The nanobody covered a patch of helix, loops and strands on an SgcJ/EcaC family oxidoreductase from Nonomuraea, where hydrophobic side chains lay beside charged ones. All structures and binding outcomes here were computed, not measured.

Target: MSDKIRTENAASDHSASDHSASDHSASDHSASGQALSPGQGASPGTASANGEYAEIATLLTRLAEAWNAGDATAYAALFTEDADYITFDGRLTQGRDAIESSHRWLFDGPLKGSTMAAPADTRFKRLADGAVLVISTGGTTLNGQLRTSTVSFTAVRTPQGWRFASFQNTRVSH

Starting binder: QVQLVESGGGLVQVGGSLRLSCVVSGSDSDPLKMGWYRQAPGKRREMVADIYYNSDPFYAGSVKGRFTISRDNAKKTSYLQMNNVKPEDTGVYYCRLWDWDEYWGQGTQVTVSS

The two are predicted to dock like this:
């Protein structure tokens, strides 16, 4: 039986956010790590491609862990201070502090007890040195009901490591 | 399983007030967002107001300053206080719930008479 996920027809413009990031079955994704060639005069981005994608994949895992723990502070810490966060209903939340406060009340109420699957089908596209587009499929489950999404992030390198500068969630309709 | 029951509709004089209620039952989770839409004869259904679980409201421009949306999270109920009503507020008012799925009530008629 197919999921009972429905396309939302939201016309409202709110700053608050909904659950985001996706569930995923274990599957191979198109992004791949590449072995580094010794002796190349490679730029830092080229020489560390496998390492940076692995670091960004770790951010996705930590995102799911923070969600599953209901930890809004840990969740928001994965984003840059000025990140743009777009929920499934089209609302834009701007800034780490706003992401944290919205997820705190979400985890205390509407999303309490929900779980987010580990990321899968993750694809990476390097946009520039220190900037990577991430496309992933996943979902969340609450009360035995799964919702799946296609999500996008922009990951950027910061002095504190890789962080998400943007997020957008599109629910998969059936 | 999820049911939305609207109440409070009826006849109201221009410039008067009316309060609509919508009670959600059959859901184990708290509604993320609750809202009200309306449909006048011959027109498309349009958003009137909605409100997030944290009580953050949003209003259509045509009702801002006249209508107030609120919610009681413990009762899973939203309220639409309609003040200074105008003839163009006439229509069927529908409660809407944003949760895992989209849910609508059956609607309650509001008729503004001069």
């Amino acid at each position: 039986m197919s999921d009972k996920i429905r396309t939302e027809n939201a016309a409202s413009d709110h700053s608050a956010s909904d659950h985001s990031a996706s569930d995923h079955s274990a599957s191979d994704h198109s992004a791949s790590g590449q072995a580094l060639s010794p002796g190349q005069g490679a730029s830092p981005g080229t020489a560390s491609a496998n390492g940076e994608y692995a670091e960004i994949a770790t951010l996705l895992t930590r995102l799911a862990e923070a969600w599953n723990a209901g930890d809004a502070t840990a969740y928001a810490a994965l984003f840059t201070e000025d990140a743009d966060y777009i929920t499934f209903d089209g609302r834009l939340t701007q800034g780490r502090d706003a992401i944290e406060s919205s997820h705190r009340w979400l985890f205390d109420g509407p999303l309490k007890g929900s779980t987010m699957a580990a990321p899968a089908d993750t694809r990476f596209k390097r946009l520039a040195d220190g900037a990577v587009l991430v496309i992933s499929t996943g979902g969340t489950t609450l009360n035995g009901q799964l919702r799946t999404s296609t999500v996008s992030f922009t990951a950027v390198r910061t002095p504190q490591g890789w962080r998400f500068a943007s997020f957008q969630n599109t629910r998969v309709s059936h | 399983q999820v049911q939305l029951v609207e109440s409070g509709g009826g006849l109201v004089q221009v410039g008067g007030s009316l309060r609509l209620s919508c009670v959600v039952s059959g859901s184990d989770s708290d509604p993320l967002k609750m809202g009200w839409y309306r449909q006048a004869p011959g027109k498309r259904r349009e958003m009137v107001a909605d409100i997030y679980y944290n009580s953050d409201p949003f209003y259509a421009g045509s009702v801002k300053g006249r209508f107030t949306i609120s919610r009681d999270n413990a009762k899973k109920t939203s309220y639409l206080q309609m003040n200074n009503v105008k003839p163009e507020d006439t229509g069927v008012y529908y409660c809407r719930l944003w949760d895992w799925d989209e849910y609508w009530g059956q609607g309650t008629q509001v008729t503004v008479s001069s």

Numbering runs sequentially along each chain, not by an antibody scheme. Every edit was made in the binder, on the best design so far, called the template.

## Trial 1: Y52D

Carrying Y52D, the binder was predicted to bind far worse than the template. In CDR2, Y52 had packed against target H14, R91 and W105 and hydrogen-bonded to D89. The variant had no reliable pose. Aspartate probably both removed the packing and brought like charge near target D89.

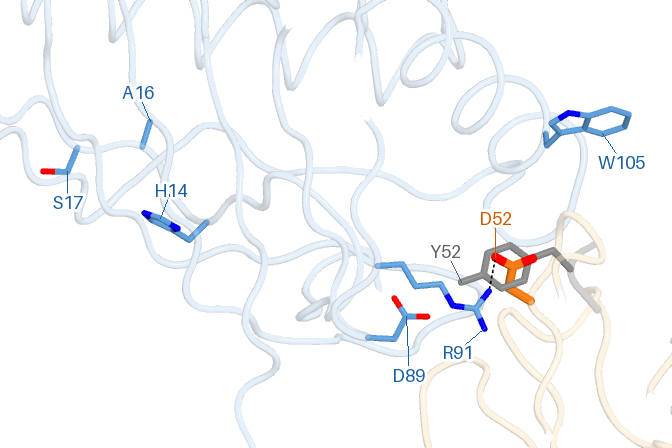
Y52D near target D89, R91 and W105, with the old side chain gray, the new one orange and target residues blue. Each close-up shows one of several predicted models, with close polar atoms joined by dashes; the text counts only contacts that most of the models share.

## Trial 2: S29D

S29D produced looser predicted binding than the template. In CDR1, S29 had grazed target P110, L142 and N143. Aspartate hydrogen-bonded to N143 as the pose shifted, but that bond may not have repaid the cost of placing charge beside nonpolar residues.

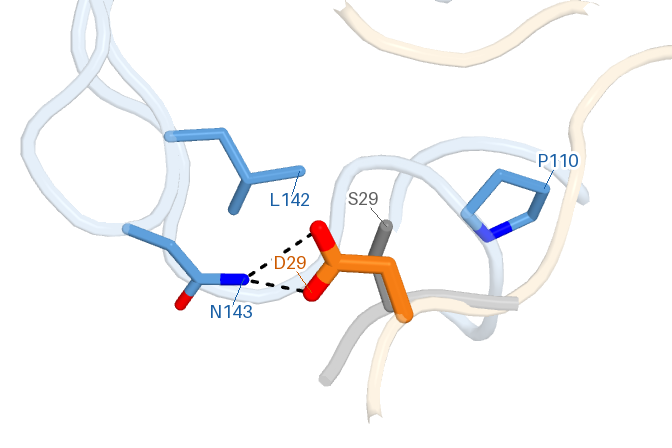
S29D with target P110, L142 and N143.

## Trial 3: K33W and R96I

With K33W and R96I, the binder likely ranked far below the template. K33 in CDR1 had formed a salt bridge with target D89, though close to the like-charged R91, and R96 in CDR3 had hydrogen-bonded to the target's N9 backbone. Neither hydrophobic replacement could supply those interactions. No dependable pose emerged, and either edit could have been responsible.

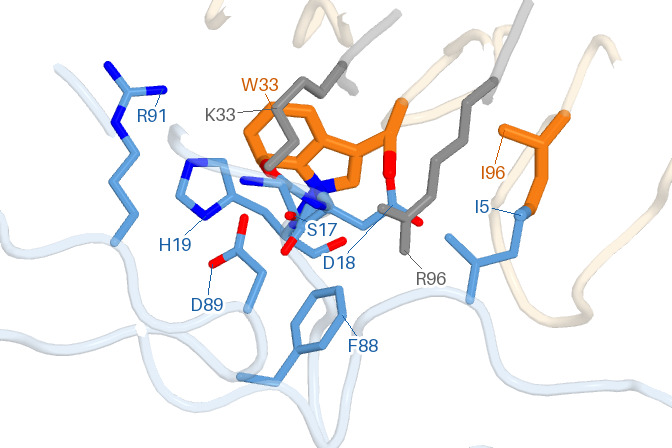
K33W and R96I with target D18, F88, D89 and R91.

## Trial 4: W100T

In silico, the W100T variant's affinity fell far below the template's. W100 in CDR3 had lain against target L111, T140, T141, L142, Q145 and R147, hydrogen-bonding to the Q145 backbone and, through its own backbone, to R147. The variant could not be placed with confidence. Threonine was probably too short to span this site.

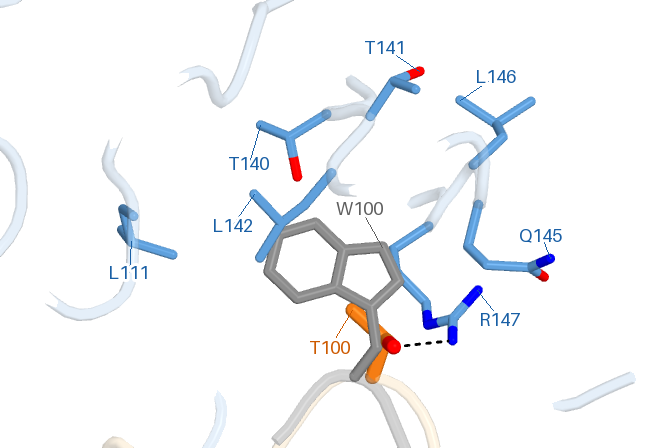
W100T with target L111, T140, L142, Q145 and R147.

## Trial 5: F58T and D99S

With F58T and D99S, the complex was expected to form more readily. F58 in CDR2 had packed on target S12, whereas T58 held no lasting contact. In CDR3, D99 had brushed target R147, and S99 brushed S17 and H19. The pose shifted, and binder K33 lost its bridge to target D89. These contacts did not explain the gain, but both edits entered the template.

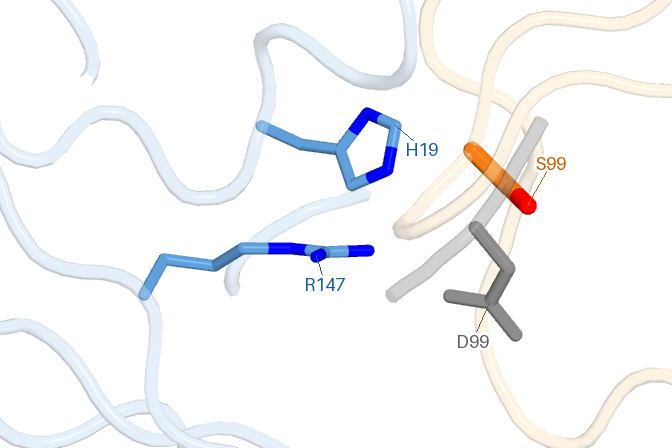
D99S with target H19 and R147.

## Trial 6: L32I

L32I strengthened predicted binding and was carried forward. In CDR1, L32 had packed against target D18, W105 and P110. The binder now took a different pose, with I32 against L106 and P110. Isoleucine's branching may have suited this nonpolar pair, although the rearrangement made a purely local explanation uncertain.

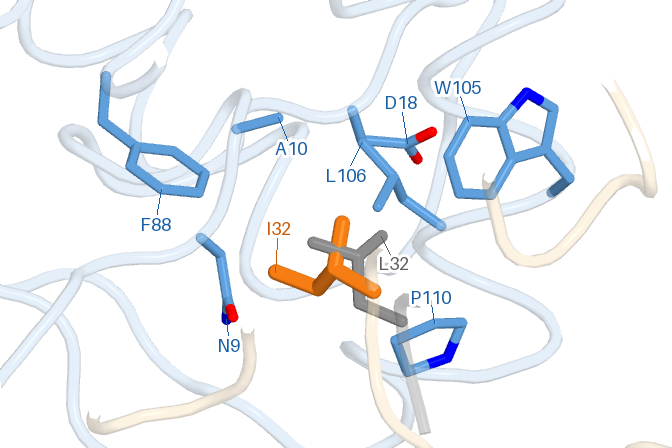
L32I with target D18, W105, L106 and P110.

## Trial 7: D56Q

Carrying D56Q, the binder was predicted to bind like the template, which stayed unchanged. CDR2 lost the salt bridge from D56 to target R91, and glutamine merely skimmed target K4. In the shifted pose, binder T58 replaced Y52 against R91, and binder E102 paired with target R171, perhaps offsetting the loss.

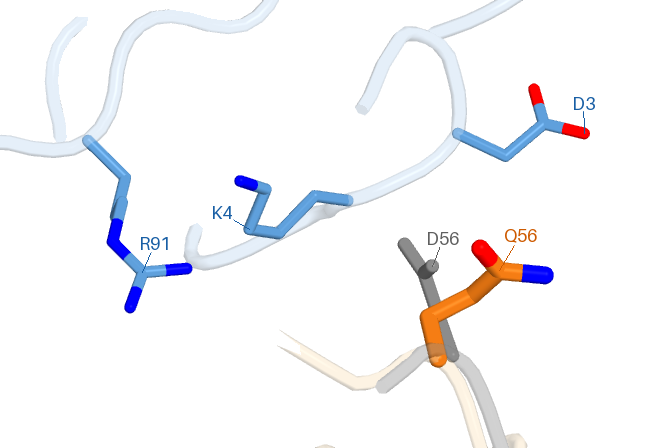
D56Q with target K4 and R91.

## Trial 8: S29G

S29G gave computed binding equivalent to the template's and was not kept. Serine's light contacts with target P110, L142 and N143 disappeared, while binder E102 gained a bridge to target R171. Position 29 apparently needed no side chain, although it had tolerated aspartate poorly.

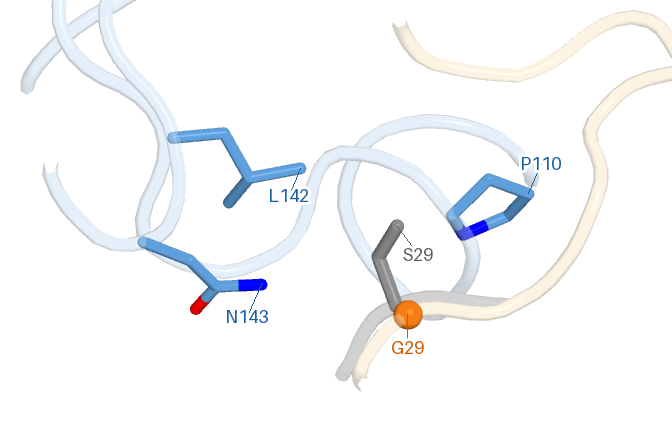
S29G with target P110, L142 and N143.

## Trial 9: D28T and E102P

With D28T and E102P, the binder likely ranked below the template. As the pose shifted, T28 in CDR1 hydrogen-bonded to target N143, which D28 had only grazed. In CDR3, E102 had brushed target F88, and proline brushed D13. Proline may have constrained the loop, but the two edits' effects could not be separated.

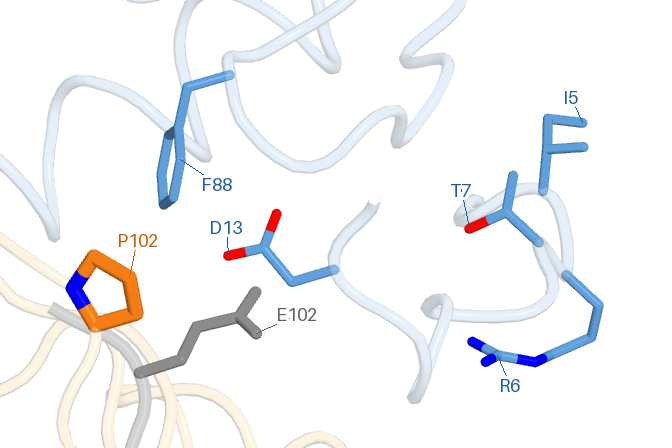
E102P with target D13 and F88.

## Trial 10: N54F

The N54F variant's modelled affinity dropped far below the template's. N54 in CDR2 had rested on target W105, and phenylalanine extended to S102 and L106 as well. However, the pose shifted, binder Y52 and Y53 left W105, and binder I32 left L106. The ring seemed to gain its contacts at its neighbours' expense.

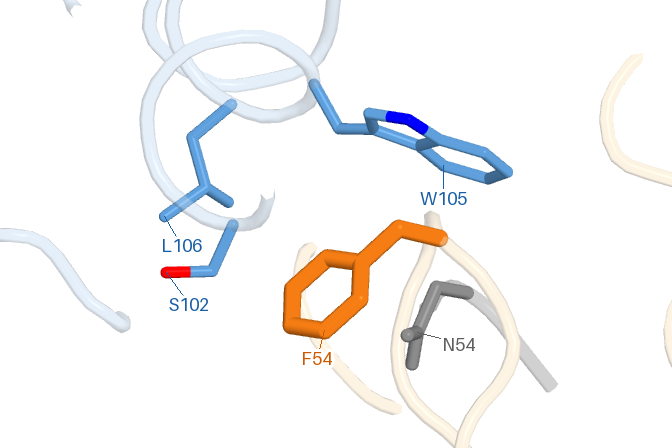
N54F with target S102, W105 and L106.

## Trial 11: N54L

With N54L, the complex was expected to form far less readily. Leucine still packed on target W105, and in the shifted pose binder W100 gained a backbone hydrogen bond to target R171. The contacts did not explain the drop. Together with N54F, it suggested that asparagine's polarity or backbone preferences mattered here.

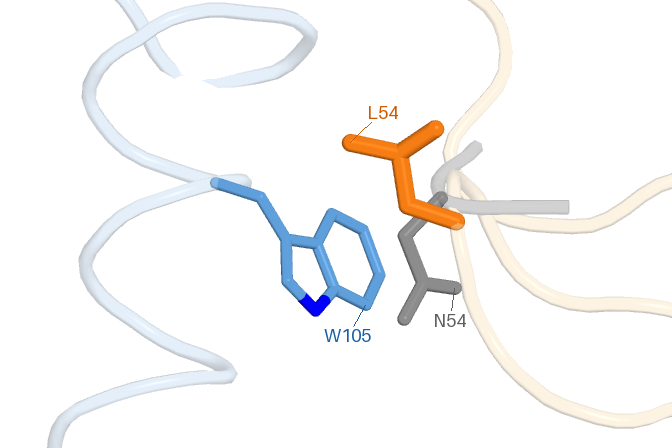
N54L with target W105.

## Trial 12: W100Q

W100Q strengthened predicted binding and joined the template. Glutamine gave up tryptophan's packing on target L111 and T141 but still lay against L142, Q145 and R147. It kept the hydrogen bonds to Q145 and R147 and added bonds to target T140 and its backbone. Unlike threonine, it apparently had the reach to satisfy these polar groups. The pose shifted, with binder D101 losing its bridge to target R147 and binder E102 gaining one to R171.

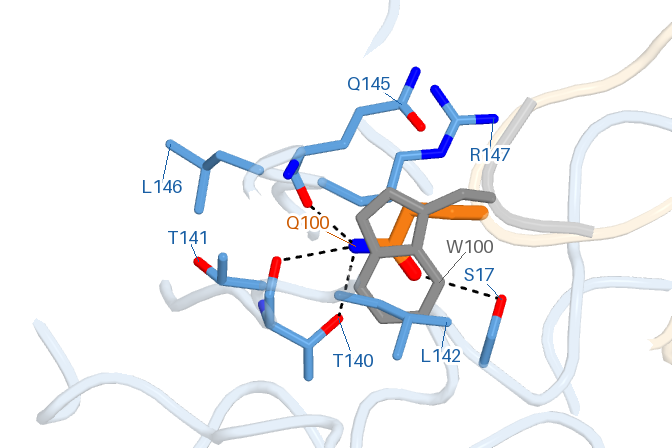
W100Q with target T140, L142, Q145 and R147, the old binder laid onto the new pose.

## Trial 13: S99D

Carrying S99D, the binder was predicted to bind worse than the template. The S99 backbone had hydrogen-bonded to target R171, which aspartate only grazed. Binder D101 regained its bridge to target R147, but Q100 lost the target's T140 backbone and E102 lost R171. This reversal suggested that serine seated CDR3 better and had contributed in trial 5.

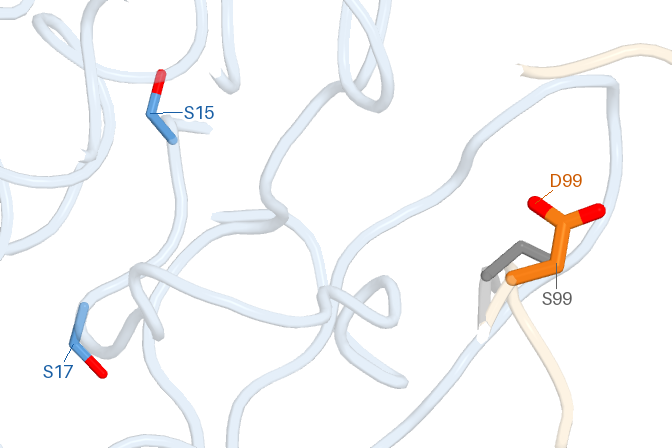
S99D with target S15 and S17.

## Trial 14: Y52W and D56N

Y52W with D56N produced looser modelled binding than the template. In a shifted pose, W52 packed on target F88, D89, R91 and W105 but lacked tyrosine's hydrogen bond to D89. Position 56 just skimmed target R91 before and after. The lost bond was a plausible cause, though neither edit was tested alone.

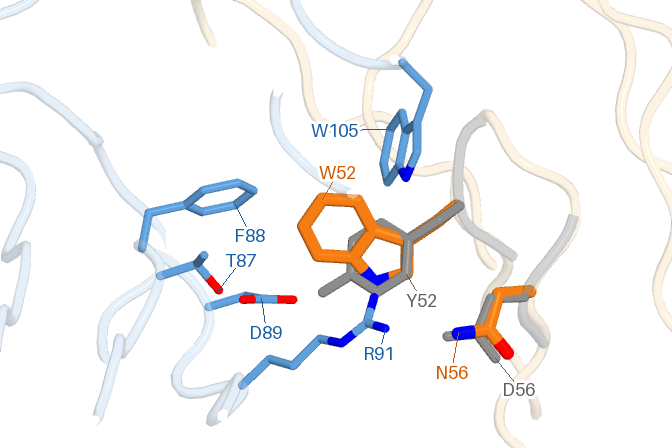
Y52W and D56N with target F88, D89, R91 and W105.

## Trial 15: R96M and S99T

With R96M and S99T, the binder likely ranked far below the template. Position 96 had no lasting target contact either way, while T99 lost serine's backbone bond to target R171. Binder I32 gained target W105, but Q100 lost its T140 backbone bond and Q145 packing, and E102 lost R171. Either edit could have unseated CDR3.

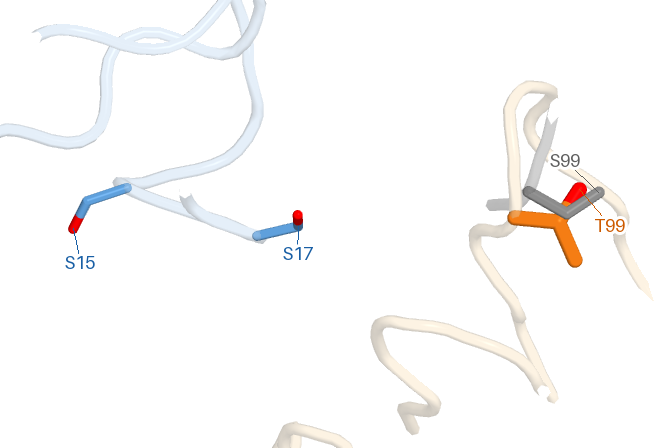
S99T with target S15 and S17.

## Trial 16: N54M and E102K

In silico, affinity declined sharply with N54M and E102K. N54 had packed on target W105, and E102 had paired with target R171. No trustworthy pose remained. Lysine may have been repelled by R171, but hydrophobic residues at binder position 54 had already fared badly alone.

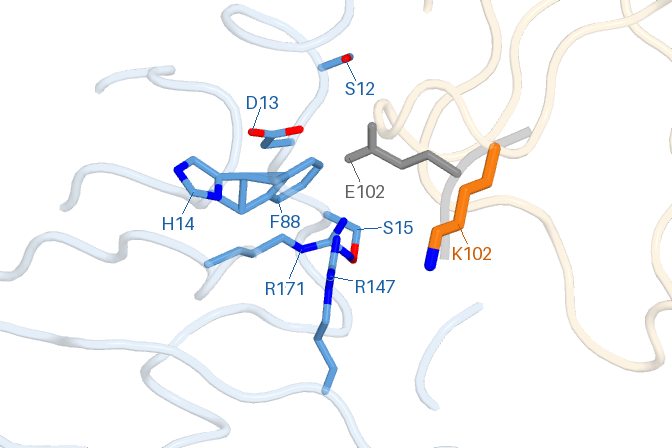
E102K near target F88, R147 and R171, the variant laid onto the earlier design's pose.

## Trial 17: Y53F

Y53F left predicted binding essentially unchanged and was not kept. Despite a shift in pose, phenylalanine in CDR2 packed on target W105, G109 and P110 as tyrosine had. The hydroxyl therefore seemed dispensable.

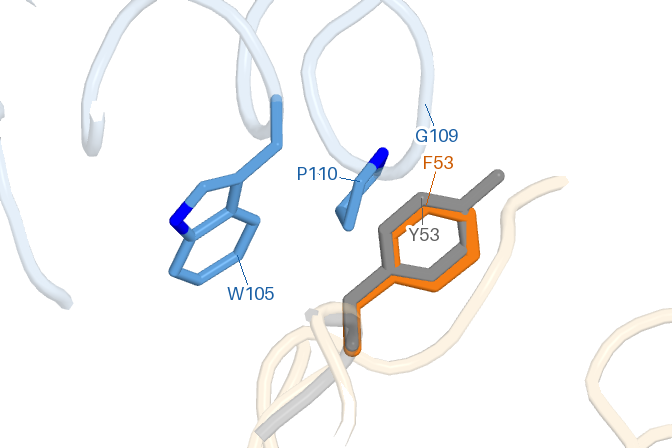
Y53F with target W105, G109 and P110.

## What the target wanted

The best design came from trial 12 and carried L32I, F58T, D99S and W100Q. It was predicted to bind far better than the starting nanobody, with a confidently modelled interface.

Final binder: QVQLVESGGGLVQVGGSLRLSCVVSGSDSDPIKMGWYRQAPGKRREMVADIYYNSDPTYAGSVKGRFTISRDNAKKTSYLQMNNVKPEDTGVYYCRLWSQDEYWGQGTQVTVSS

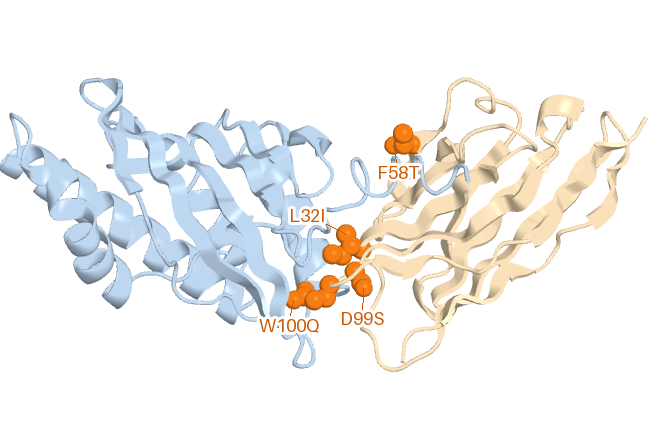
The final complex, with the target pale blue, the binder pale orange and side chains that differ from the start as orange spheres.

The predictions favored covering the target's W105, L106 and P110 patch with isoleucine at binder position 32, an aromatic ring at 53 and asparagine at 54. Tyrosine suited binder position 52, where it both packed and hydrogen-bonded to target D89. Binder K33 also paired with D89 in the final model.

In CDR3, they favored a long polar side chain at 100, with glutamine bonding to target T140 and Q145, and serine at 99, its backbone bonded to target R171. Binder W98 packed on target F88 and E102 paired with R171, though neither was edited alone.

They disfavored hydrophobic replacements at binder position 54, aspartate at 29, 52 or 99, and a short side chain at 100. New contacts alone did not ensure better predicted binding, particularly when neighbouring residues lost theirs.